The surface that this nanobody came to cover lies along strands near the C-terminal end of its target, with a helix and nearby loops at the margins. The target was the UPF0102 protein CMI18_13130 from Opitutae, or possibly one domain of it.

Target sequence: MNPLNPLRALRFFIEAISGRRNFLNLTASEKGRLGEREAERHLKKKGFRIVKRNWRKGHDEIDLICRDQETLVFVEVRTRKDKALVSGYHSVTPKKKRALLRVCKGYLRSRRKYVQHYRFDLVEVRWLEDGKVACLHYENVALFPNRSH

Starting nanobody: QVQLQESGGGLVQPGGSLRLSCAASGLIFRIRTVGWFRQAPGKEREFVAMIRVRRGSTDYADSVKGRFTISRDNGKNTVYLQMDSLKPEDTAVYYCAAAEPYVLGDVPPEFFQSWGQGTQVTVSS

The predicted pose of the binder on its target:
């Protein structure tokens, strides 16, 4: 059992751009990868620099680690259908928040230099009925409970 | 708890100009995106323009690019829509809307949590 490799994901992405009807044939994993690519495009357009993708420690993962000027930004990407009723920070469970906190702190500890400015952002990507996509970017979502702001 | 109040609508001849205002009150510190939508008789509400209020970036529907300009007034918690070179197809009720997240991409109305009552713009000879 092999995860979908980058070449197949790229091929499906090309097919989706060329023909909107191919979106209906994408697996959940393929939709997730396209959602992460769209979030990355949005963040780069806003001037973020991508530092790491899909960084892991143990069983925990964060989708993107970026820089917004002097600030290190941990980004979780959520891909949702247009009809999703729950959005934003309400869609992240306490269990998921604990996992995200572990992985983000793990990354901070792994740095050779002290990281003075960091935050957590949530990007929600929604696939619309006409094949277009919308991004909802929530900055500075609560994750680090002992931070003075 | 955000309240929005539109003003500035009216009757104008083709080629004319109007400036719409959206004054915001209440818990406005949570708002990251303010947008304008419009609804013509018998049509669905459509996106016109939006501004990410803290970052200042903007987006426009293709049909209004180069003619409409969205901006904000830091001191009065007001967002403006300057509408130039108005055409009969711009006739609609214009609504101001606000959202807590930054909103990007093609944007259906349900991504906005707060709405004004609307102001009529009529472009007629």
């Amino acid at each position: 059992m092999n995860p979908l490799n980058p070449l197949r994901a790229l091929r499906f992405f090309i097919e989706a751009i060329s023909g909107r009807r191919n979106f209906l044939n994408l697996t959940a994993s393929e939709k997730g990868r396209l959602g992460e690519r769209e979030a990355e495009r949005h963040l780069k357009k806003k001037g973020f620099r991508i530092v790491k993708r899909n960084w892991r420690k143990g069983h925990d993962e964060i989708d993107l680690i970026c820089r917004d000027q002097e600030t290190l930004v941990f980004v979780e990407v959520r891909t949702r259908k247009d009809k999703a009723l729950v959005s934003g920070y309400h869609s992240v469970t306490p269990k998921k928040k604990r996992a995200l906190l572990r992985v983000c702190k793990g990354y901070l500890r792994s740095r050779r230099k002290y990281v003075q400015h960091y935050r957590f952002d949530l990007v929600e990507v929604r696939w619309l009925e006409d094949g277009k996509v919308a991004c909802l970017h929530y900055e500075n979502v609560a994750l680090f409970p002992n931070r003075s702001h | 708890q955000v309240q929005l109040q539109e003003s500035g609508g009216g009757l104008v001849q083709p080629g004319g100009s109007l400036r719409l205002s959206c004054a915001a009150s209440g818990l406005i510190f949570r708002i990251r995106t303010v947008g304008w939508f419009r609804q013509a008789p018998g049509k669905e509400r459509e996106f016109v323009a939006m501004i990410r209020v803290r970052r200042g970036s903007t987006d426009y529907a293709d049909s209004v690019k180069g003619r409409f300009t969205i901006s904000r007034d830091n001191g009065k918690n007001t967002v403006y829509l300057q509408m130039d070179s108005l055409k009969p197809e711009d006739t609609a009720v214009y609504y101001c809307a606000a959202a807590e997240p930054y909103v990007l991409g093609d944007v259906p109305p349900e991504f906005f949590q707060s709405w004004g009552q609307g102001t009529q713009v009529t472009v007629s000879s």

All structures and outcomes here were computed, with binding judged from models of the complex rather than measured. Residues are numbered sequentially along each chain, not by an antibody scheme. Each round made one swap in the reference, meaning the best design up to that point.

## Round 1: Asp106Pro

Relative to the starting design, Asp106Pro strengthened the predicted association with the target. With aspartate at this CDR3 position, the nanobody had no reliable placement. With proline it had one, and the ring lay against the target's Leu128, Lys132 and Ala134. Proline removes a charge and restricts the backbone, and either could have helped the loop settle on these strand residues. This design became the reference.

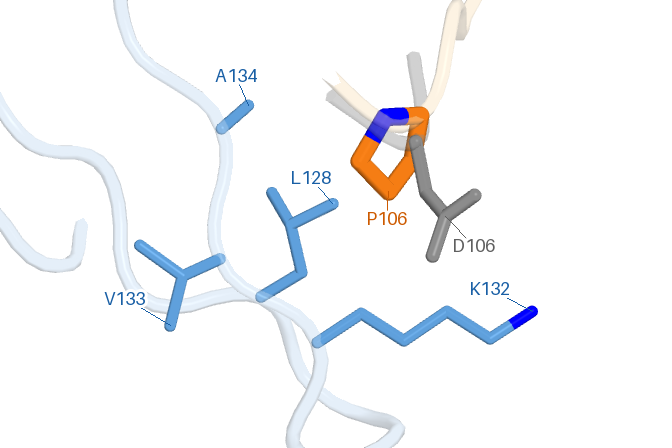
Asp106Pro beside Leu128, Lys132, Val133 and Ala134, with the old side chain in gray, the new one in orange and target residues in blue. Only one of the repeated predictions is pictured each time, with dashes for its possible hydrogen bonds; some don't hold up in repeat predictions, and the text doesn't count them.

## Round 2: Pro101Lys

What Pro101Lys did to predicted binding was weaken it sharply. Pro101, also in CDR3, had rested on the target's Leu136, His137 and Tyr138, whereas the lysine variant could not be placed with confidence. A long, charged side chain was probably a poor substitute for a compact ring on this strand, so proline stayed.

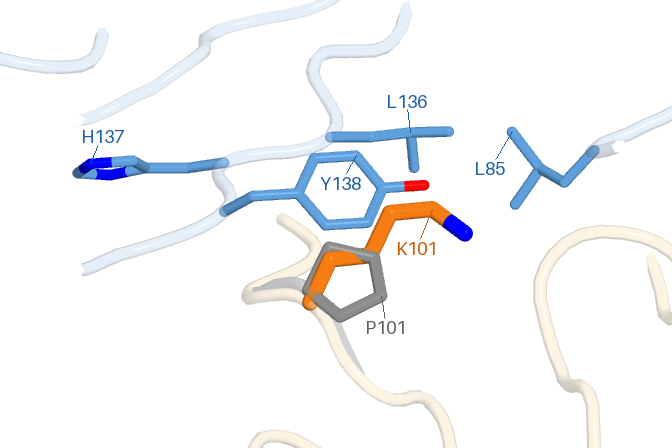
Pro101Lys, laid onto the earlier design's pose, with target residues Leu85, Leu136, His137 and Tyr138.

## Round 3: Pro101Thr

The models suggested that Pro101Thr greatly weakened binding. Threonine is uncharged and much closer to proline in size, yet the fit against the target's Leu136, His137 and Tyr138 again gave way to an uncertain pose. Lysine's length and charge were therefore unlikely to be the whole explanation, and the swap was dropped.

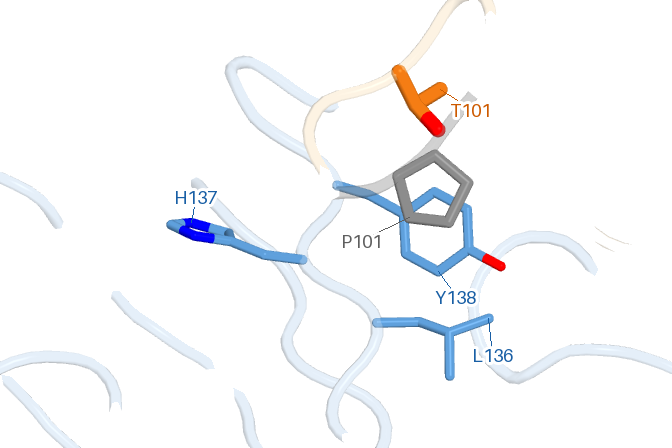
Pro101Thr with target residues Leu136, His137 and Tyr138.

## Round 4: Pro106Leu

For Pro106Leu, the direction of predicted binding was downward. Leucine might have been expected to cover the target's Leu128, Lys132 and Ala134 as proline had, but no dependable complex emerged. Since neither aspartate nor leucine gave a settled pose, proline's shape or stiffness seemed to matter more than nonpolar character alone. Pro106 was kept.

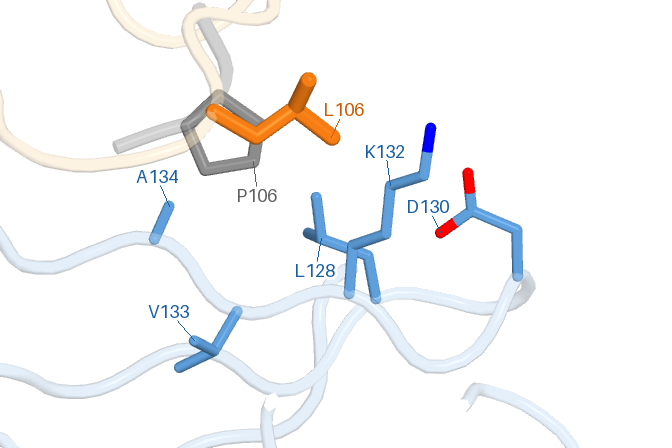
Pro106Leu with target residues Leu128, Asp130, Lys132, Val133 and Ala134.

## Round 5: Phe111Gly

Compared with the reference, Phe111Gly greatly weakened the modelled association. The phenylalanine, late in CDR3, had spanned the target's Arg126, Ala134 and Leu136. Glycine left no side chain to cover them and added backbone freedom, which together probably explain why the pose became unreliable. The swap was discarded.

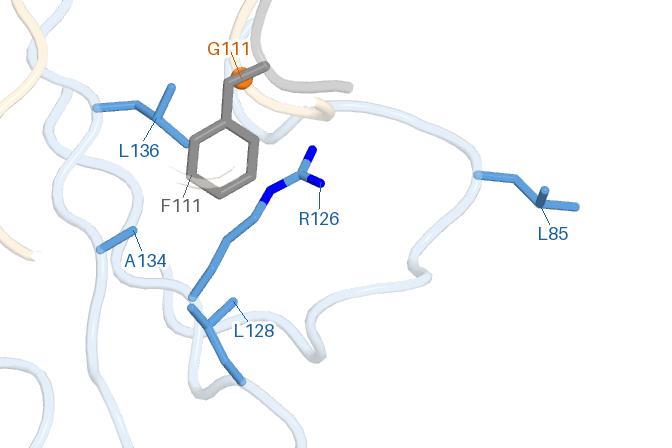
Phe111Gly with target residues Leu85, Arg126, Leu128, Ala134 and Leu136.

## Round 6: Glu110Ser

Glu110Ser left predicted binding about as it was. This CDR3 glutamate had only grazed the target's Lys83, and serine made similarly faint contact with the neighboring Asp82. A side chain so loosely engaged presumably had little to lose by shrinking and giving up its charge. With no clear gain, the reference kept Glu110.

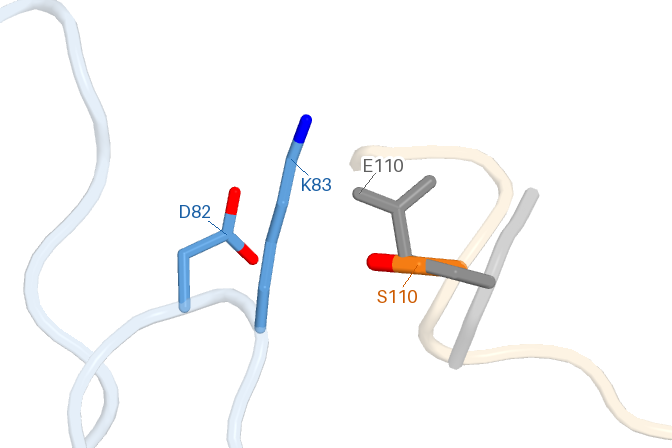
Glu110Ser with target residues Asp82 and Lys83.

## Round 7: Pro101His

Pro101His was expected, on the models, to weaken binding severely. Proline's contacts with the target's Leu136, His137 and Tyr138 had no trustworthy counterpart in the variant, whose placement was unresolved. Histidine has a ring too, but it is flat, polar and held away from the backbone, so it probably could not reproduce proline's fit. The reference stood.

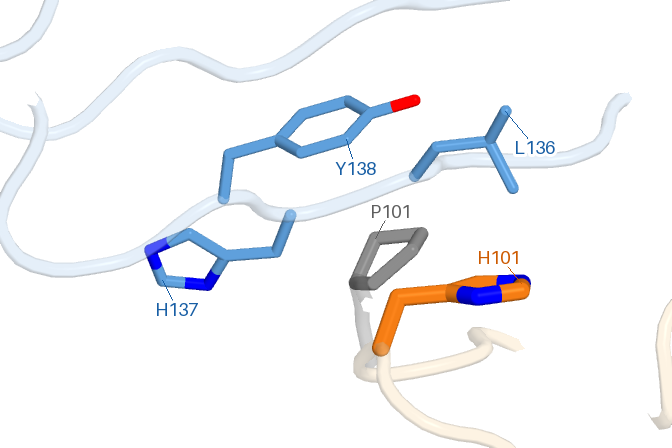
Pro101His with target residues Leu136, His137 and Tyr138.

## Round 8: Tyr102Phe

With Tyr102Phe, computed binding moved downward. Tyr102 in CDR3 had formed a backbone-to-backbone hydrogen bond with the target's His137, leaned on His137 and Glu139, and hydrogen-bonded to Glu139. Phenylalanine lacks only the hydroxyl, yet the variant had no convincing pose. That pointed to the bond with Glu139 as a useful anchor, and tyrosine was retained.

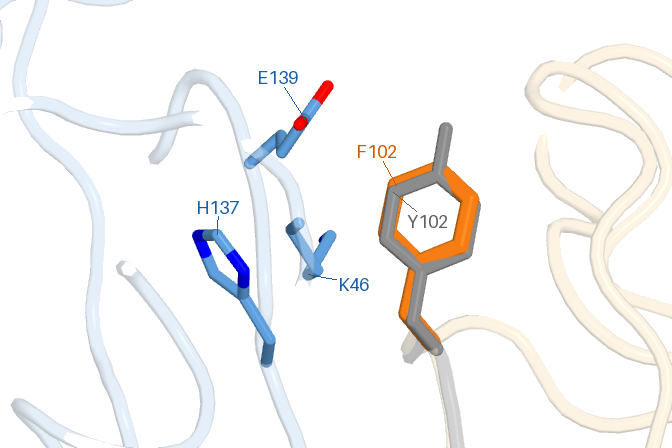
Tyr102Phe with target residues Lys46, His137 and Glu139.

## Round 9: Arg55Tyr

Relative to the reference, Arg55Tyr strengthened the predicted association. Arg55 in CDR2 had made salt bridges with the target's Asp68 and Glu139 and pressed against Lys46, but its positive charge sat close to those of Lys46 and Arg119. Tyrosine kept the packing on Lys46, a helix residue, while shedding both the bridges and the repulsion.

The binder's Arg54 also gained a salt bridge with Glu139, which may have offset the loss. The likely lesson is that salt bridges can be worth less than they look when like charges are nearby. Tyr55 entered the reference.

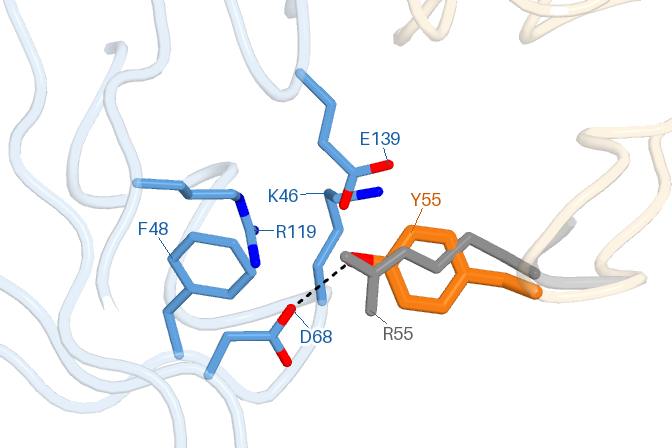
Arg55Tyr with target residues Lys46, Phe48, Asp68, Arg119 and Glu139.

## Round 10: Tyr102Pro

The effect of Tyr102Pro on modelled binding was to weaken it greatly. Tyrosine's packing and hydrogen bonds at the target's His137 and Glu139 were replaced by no credible arrangement. Proline has neither an aromatic ring nor a hydroxyl, and it lacks the backbone NH used in strand pairing, so it probably disturbed several interactions at once. It was not carried forward.

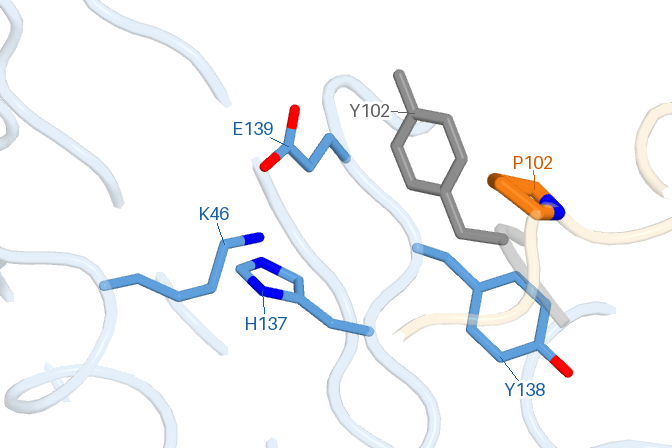
Tyr102Pro with target residues Lys46, His137, Tyr138 and Glu139.

## Round 11: Tyr102Phe

The prediction was that Tyr102Phe, now made alongside Tyr55, weakened binding. This time the complex stayed well defined. Phenylalanine preserved the backbone bond with the target's His137 and the packing on His137 and Glu139, but lost the hydrogen bond to Glu139.

Elsewhere in the binder, Tyr55 picked up a hydrogen bond to Glu139, while Arg32 in CDR1 lost its salt bridge to that residue. The rearrangement apparently did not make up for the missing hydroxyl, and Tyr102 stayed.

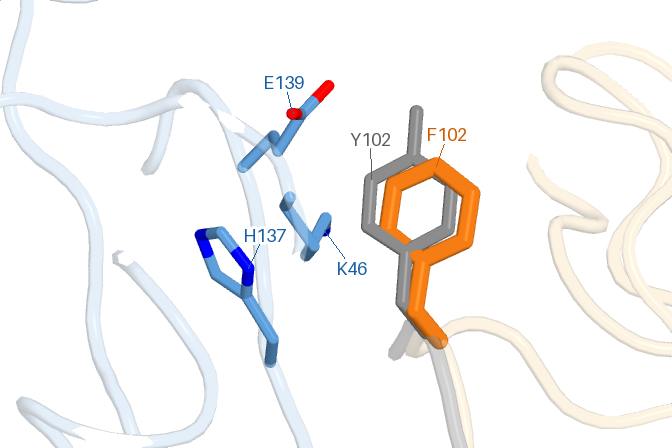
Tyr102Phe with target residues Lys46, His137 and Glu139.

## Round 12: Tyr55Trp

For Tyr55Trp, the direction of predicted binding was upward. Tyrosine had rested on the target's Lys46 alone, whereas tryptophan reached His42 as well. The larger ring system probably covered more of the helix without restoring arginine's positive charge. Trp55 was carried forward.

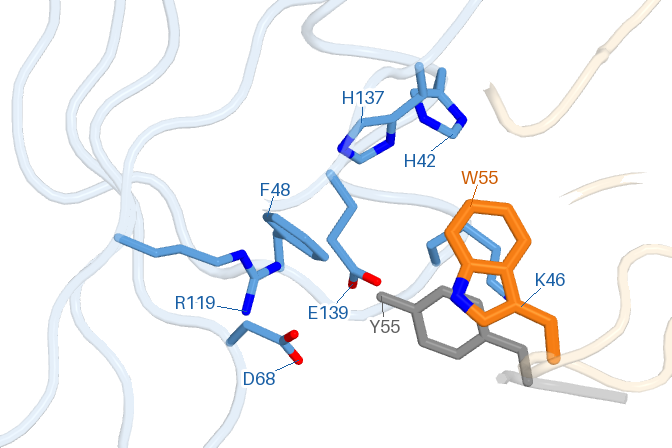
Tyr55Trp with target residues His42, Lys46, Phe48, Asp68, Arg119, His137 and Glu139.

## Round 13: Phe111Thr

Against the reference, Phe111Thr weakened the computed association. Where phenylalanine had covered the target's Arg126, Ala134 and Leu136, threonine only brushed Leu136. Together with the glycine result, this suggested that the patch needs a side chain broad enough to reach across both strands. Phe111 remained.

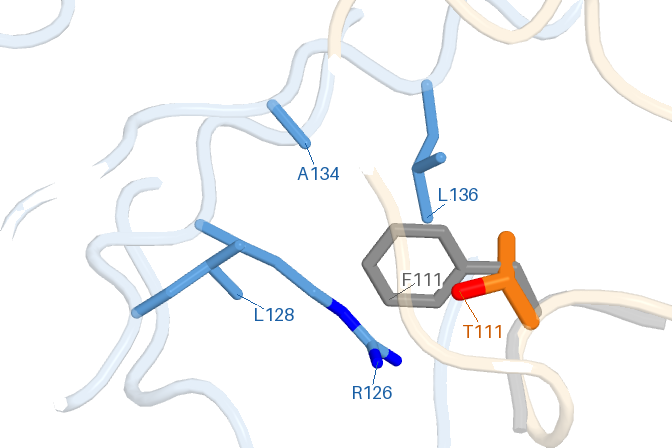
Phe111Thr with target residues Arg126, Leu128, Ala134 and Leu136.

## Round 14: Tyr102Trp

What Tyr102Trp did to predicted binding was reduce it drastically. Tyrosine had fitted against the target's His137 and Glu139, but the tryptophan variant found no consistent position. Tryptophan is bulkier and carries its hydrogen-bond donor in a different place, so it probably could not both fit and reach Glu139. The swap was set aside.

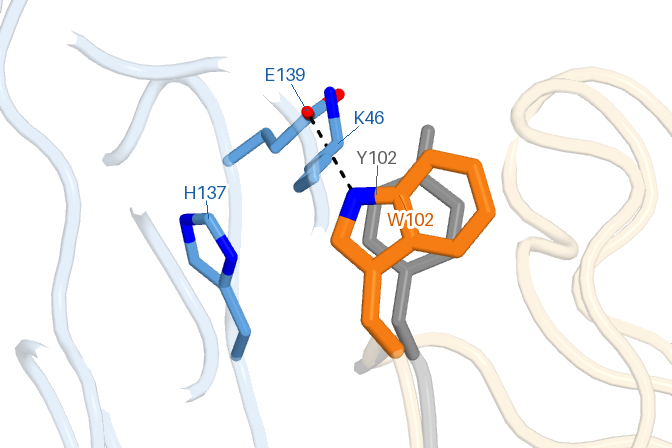
Tyr102Trp with target residues Lys46, His137 and Glu139.

## Round 15: Pro101Ile

The models indicated that Pro101Ile made binding much weaker. Isoleucine offered a nonpolar surface for the target's Leu136, His137 and Tyr138, where proline had sat, but the pose was again uncertain. Charged, polar and nonpolar replacements had now fared alike, suggesting a need for proline's particular geometry. Proline was kept.

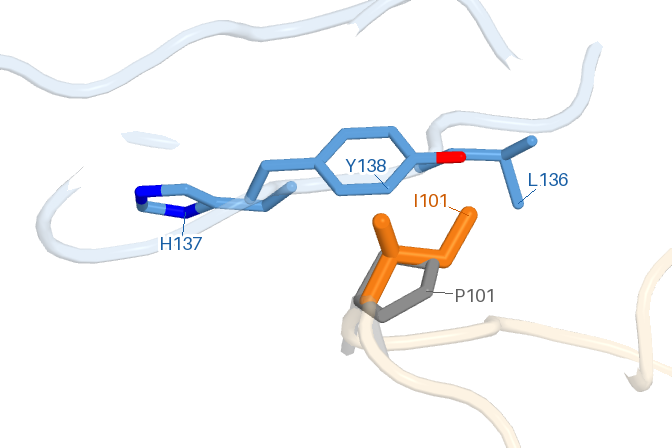
Pro101Ile, laid onto the earlier design's pose, with target residues Leu136, His137 and Tyr138.

## Round 16: Pro108Arg

With Pro108Arg, predicted binding moved upward. This CDR3 proline had made no persistent contact with the target. Arginine lay along the target's Leu128 and formed a salt bridge with Asp130 in the adjoining loop, a plausible use of both its hydrocarbon stem and its charged tip. The binder's Glu110 also came close to the like-charged Asp82, but any cost was apparently outweighed. Arg108 joined the reference.

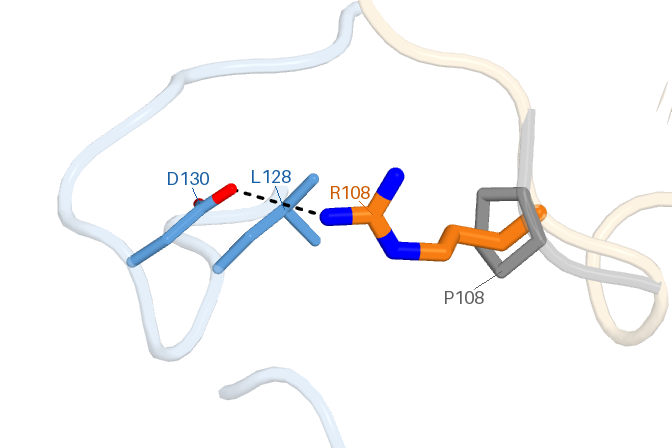
Pro108Arg with target residues Leu128 and Asp130.

## Round 17: Pro101Gly

Relative to the reference, Pro101Gly weakened the predicted association. A pose survived, but proline's packing on the target's Leu136, His137 and Tyr138 dwindled to light contact with the latter two. The binder's Arg30 and Glu100 gained contacts with target Tyr89, Glu100 hydrogen-bonded to target Ser87, and binder Glu110 moved away from target Asp82.

These shifts did not compensate, and Pro101 stayed. Glycine may have cost less than the other replacements because it crowded nothing, although it was also the only one tried with Arg108 present.

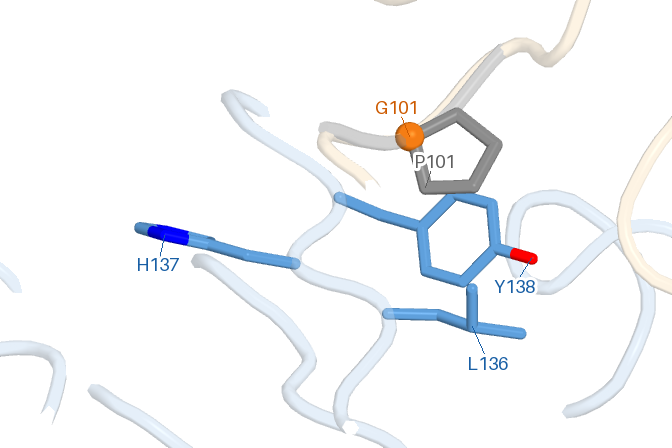
Pro101Gly with target residues Leu136, His137 and Tyr138.

The best design overall was the one from round 16, carrying Arg55Trp + Asp106Pro + Pro108Arg. It had a confidently modelled interface and was predicted to bind far better than the start.

Final nanobody: QVQLQESGGGLVQPGGSLRLSCAASGLIFRIRTVGWFRQAPGKEREFVAMIRVRWGSTDYADSVKGRFTISRDNGKNTVYLQMDSLKPEDTAVYYCAAAEPYVLGPVRPEFFQSWGQGTQVTVSS

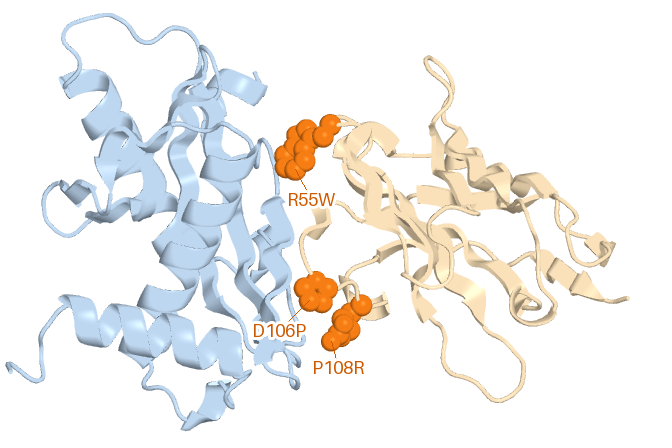
The whole final complex, with the target in pale blue, the binder in pale orange and the side chains that differ from the start as orange spheres.

What the predictions favor against this target is a CDR3 laid along the strand from Lys132 to Tyr138. In the final model, binder Tyr102 and Leu104 made backbone hydrogen bonds with target His137 and Cys135, respectively. Binder Glu100, Val103 and Leu104 added packing on target Tyr138, Leu136 and His42, in that order, though none of the three was varied.

Along that loop, the predictions favor proline at binder positions 101 and 106, tyrosine at 102 with its hydroxyl available to target Glu139, and a broad side chain such as phenylalanine at 111. At the margins, they favor arginine at 108 to meet target Asp130, and a large, uncharged aromatic at 55. In the final model, Trp55 lay against target Lys46 and His137, while binder Arg32 formed a salt bridge with Glu139. Binder position 110 tolerated serine and appeared to contribute little.

The predictions argue against replacing Pro101 or Pro106, even with nonpolar residues, against exchanging Tyr102 for another ring, against shrinking Phe111, and against a positive charge at position 55 beside the target's Lys46 and Arg119.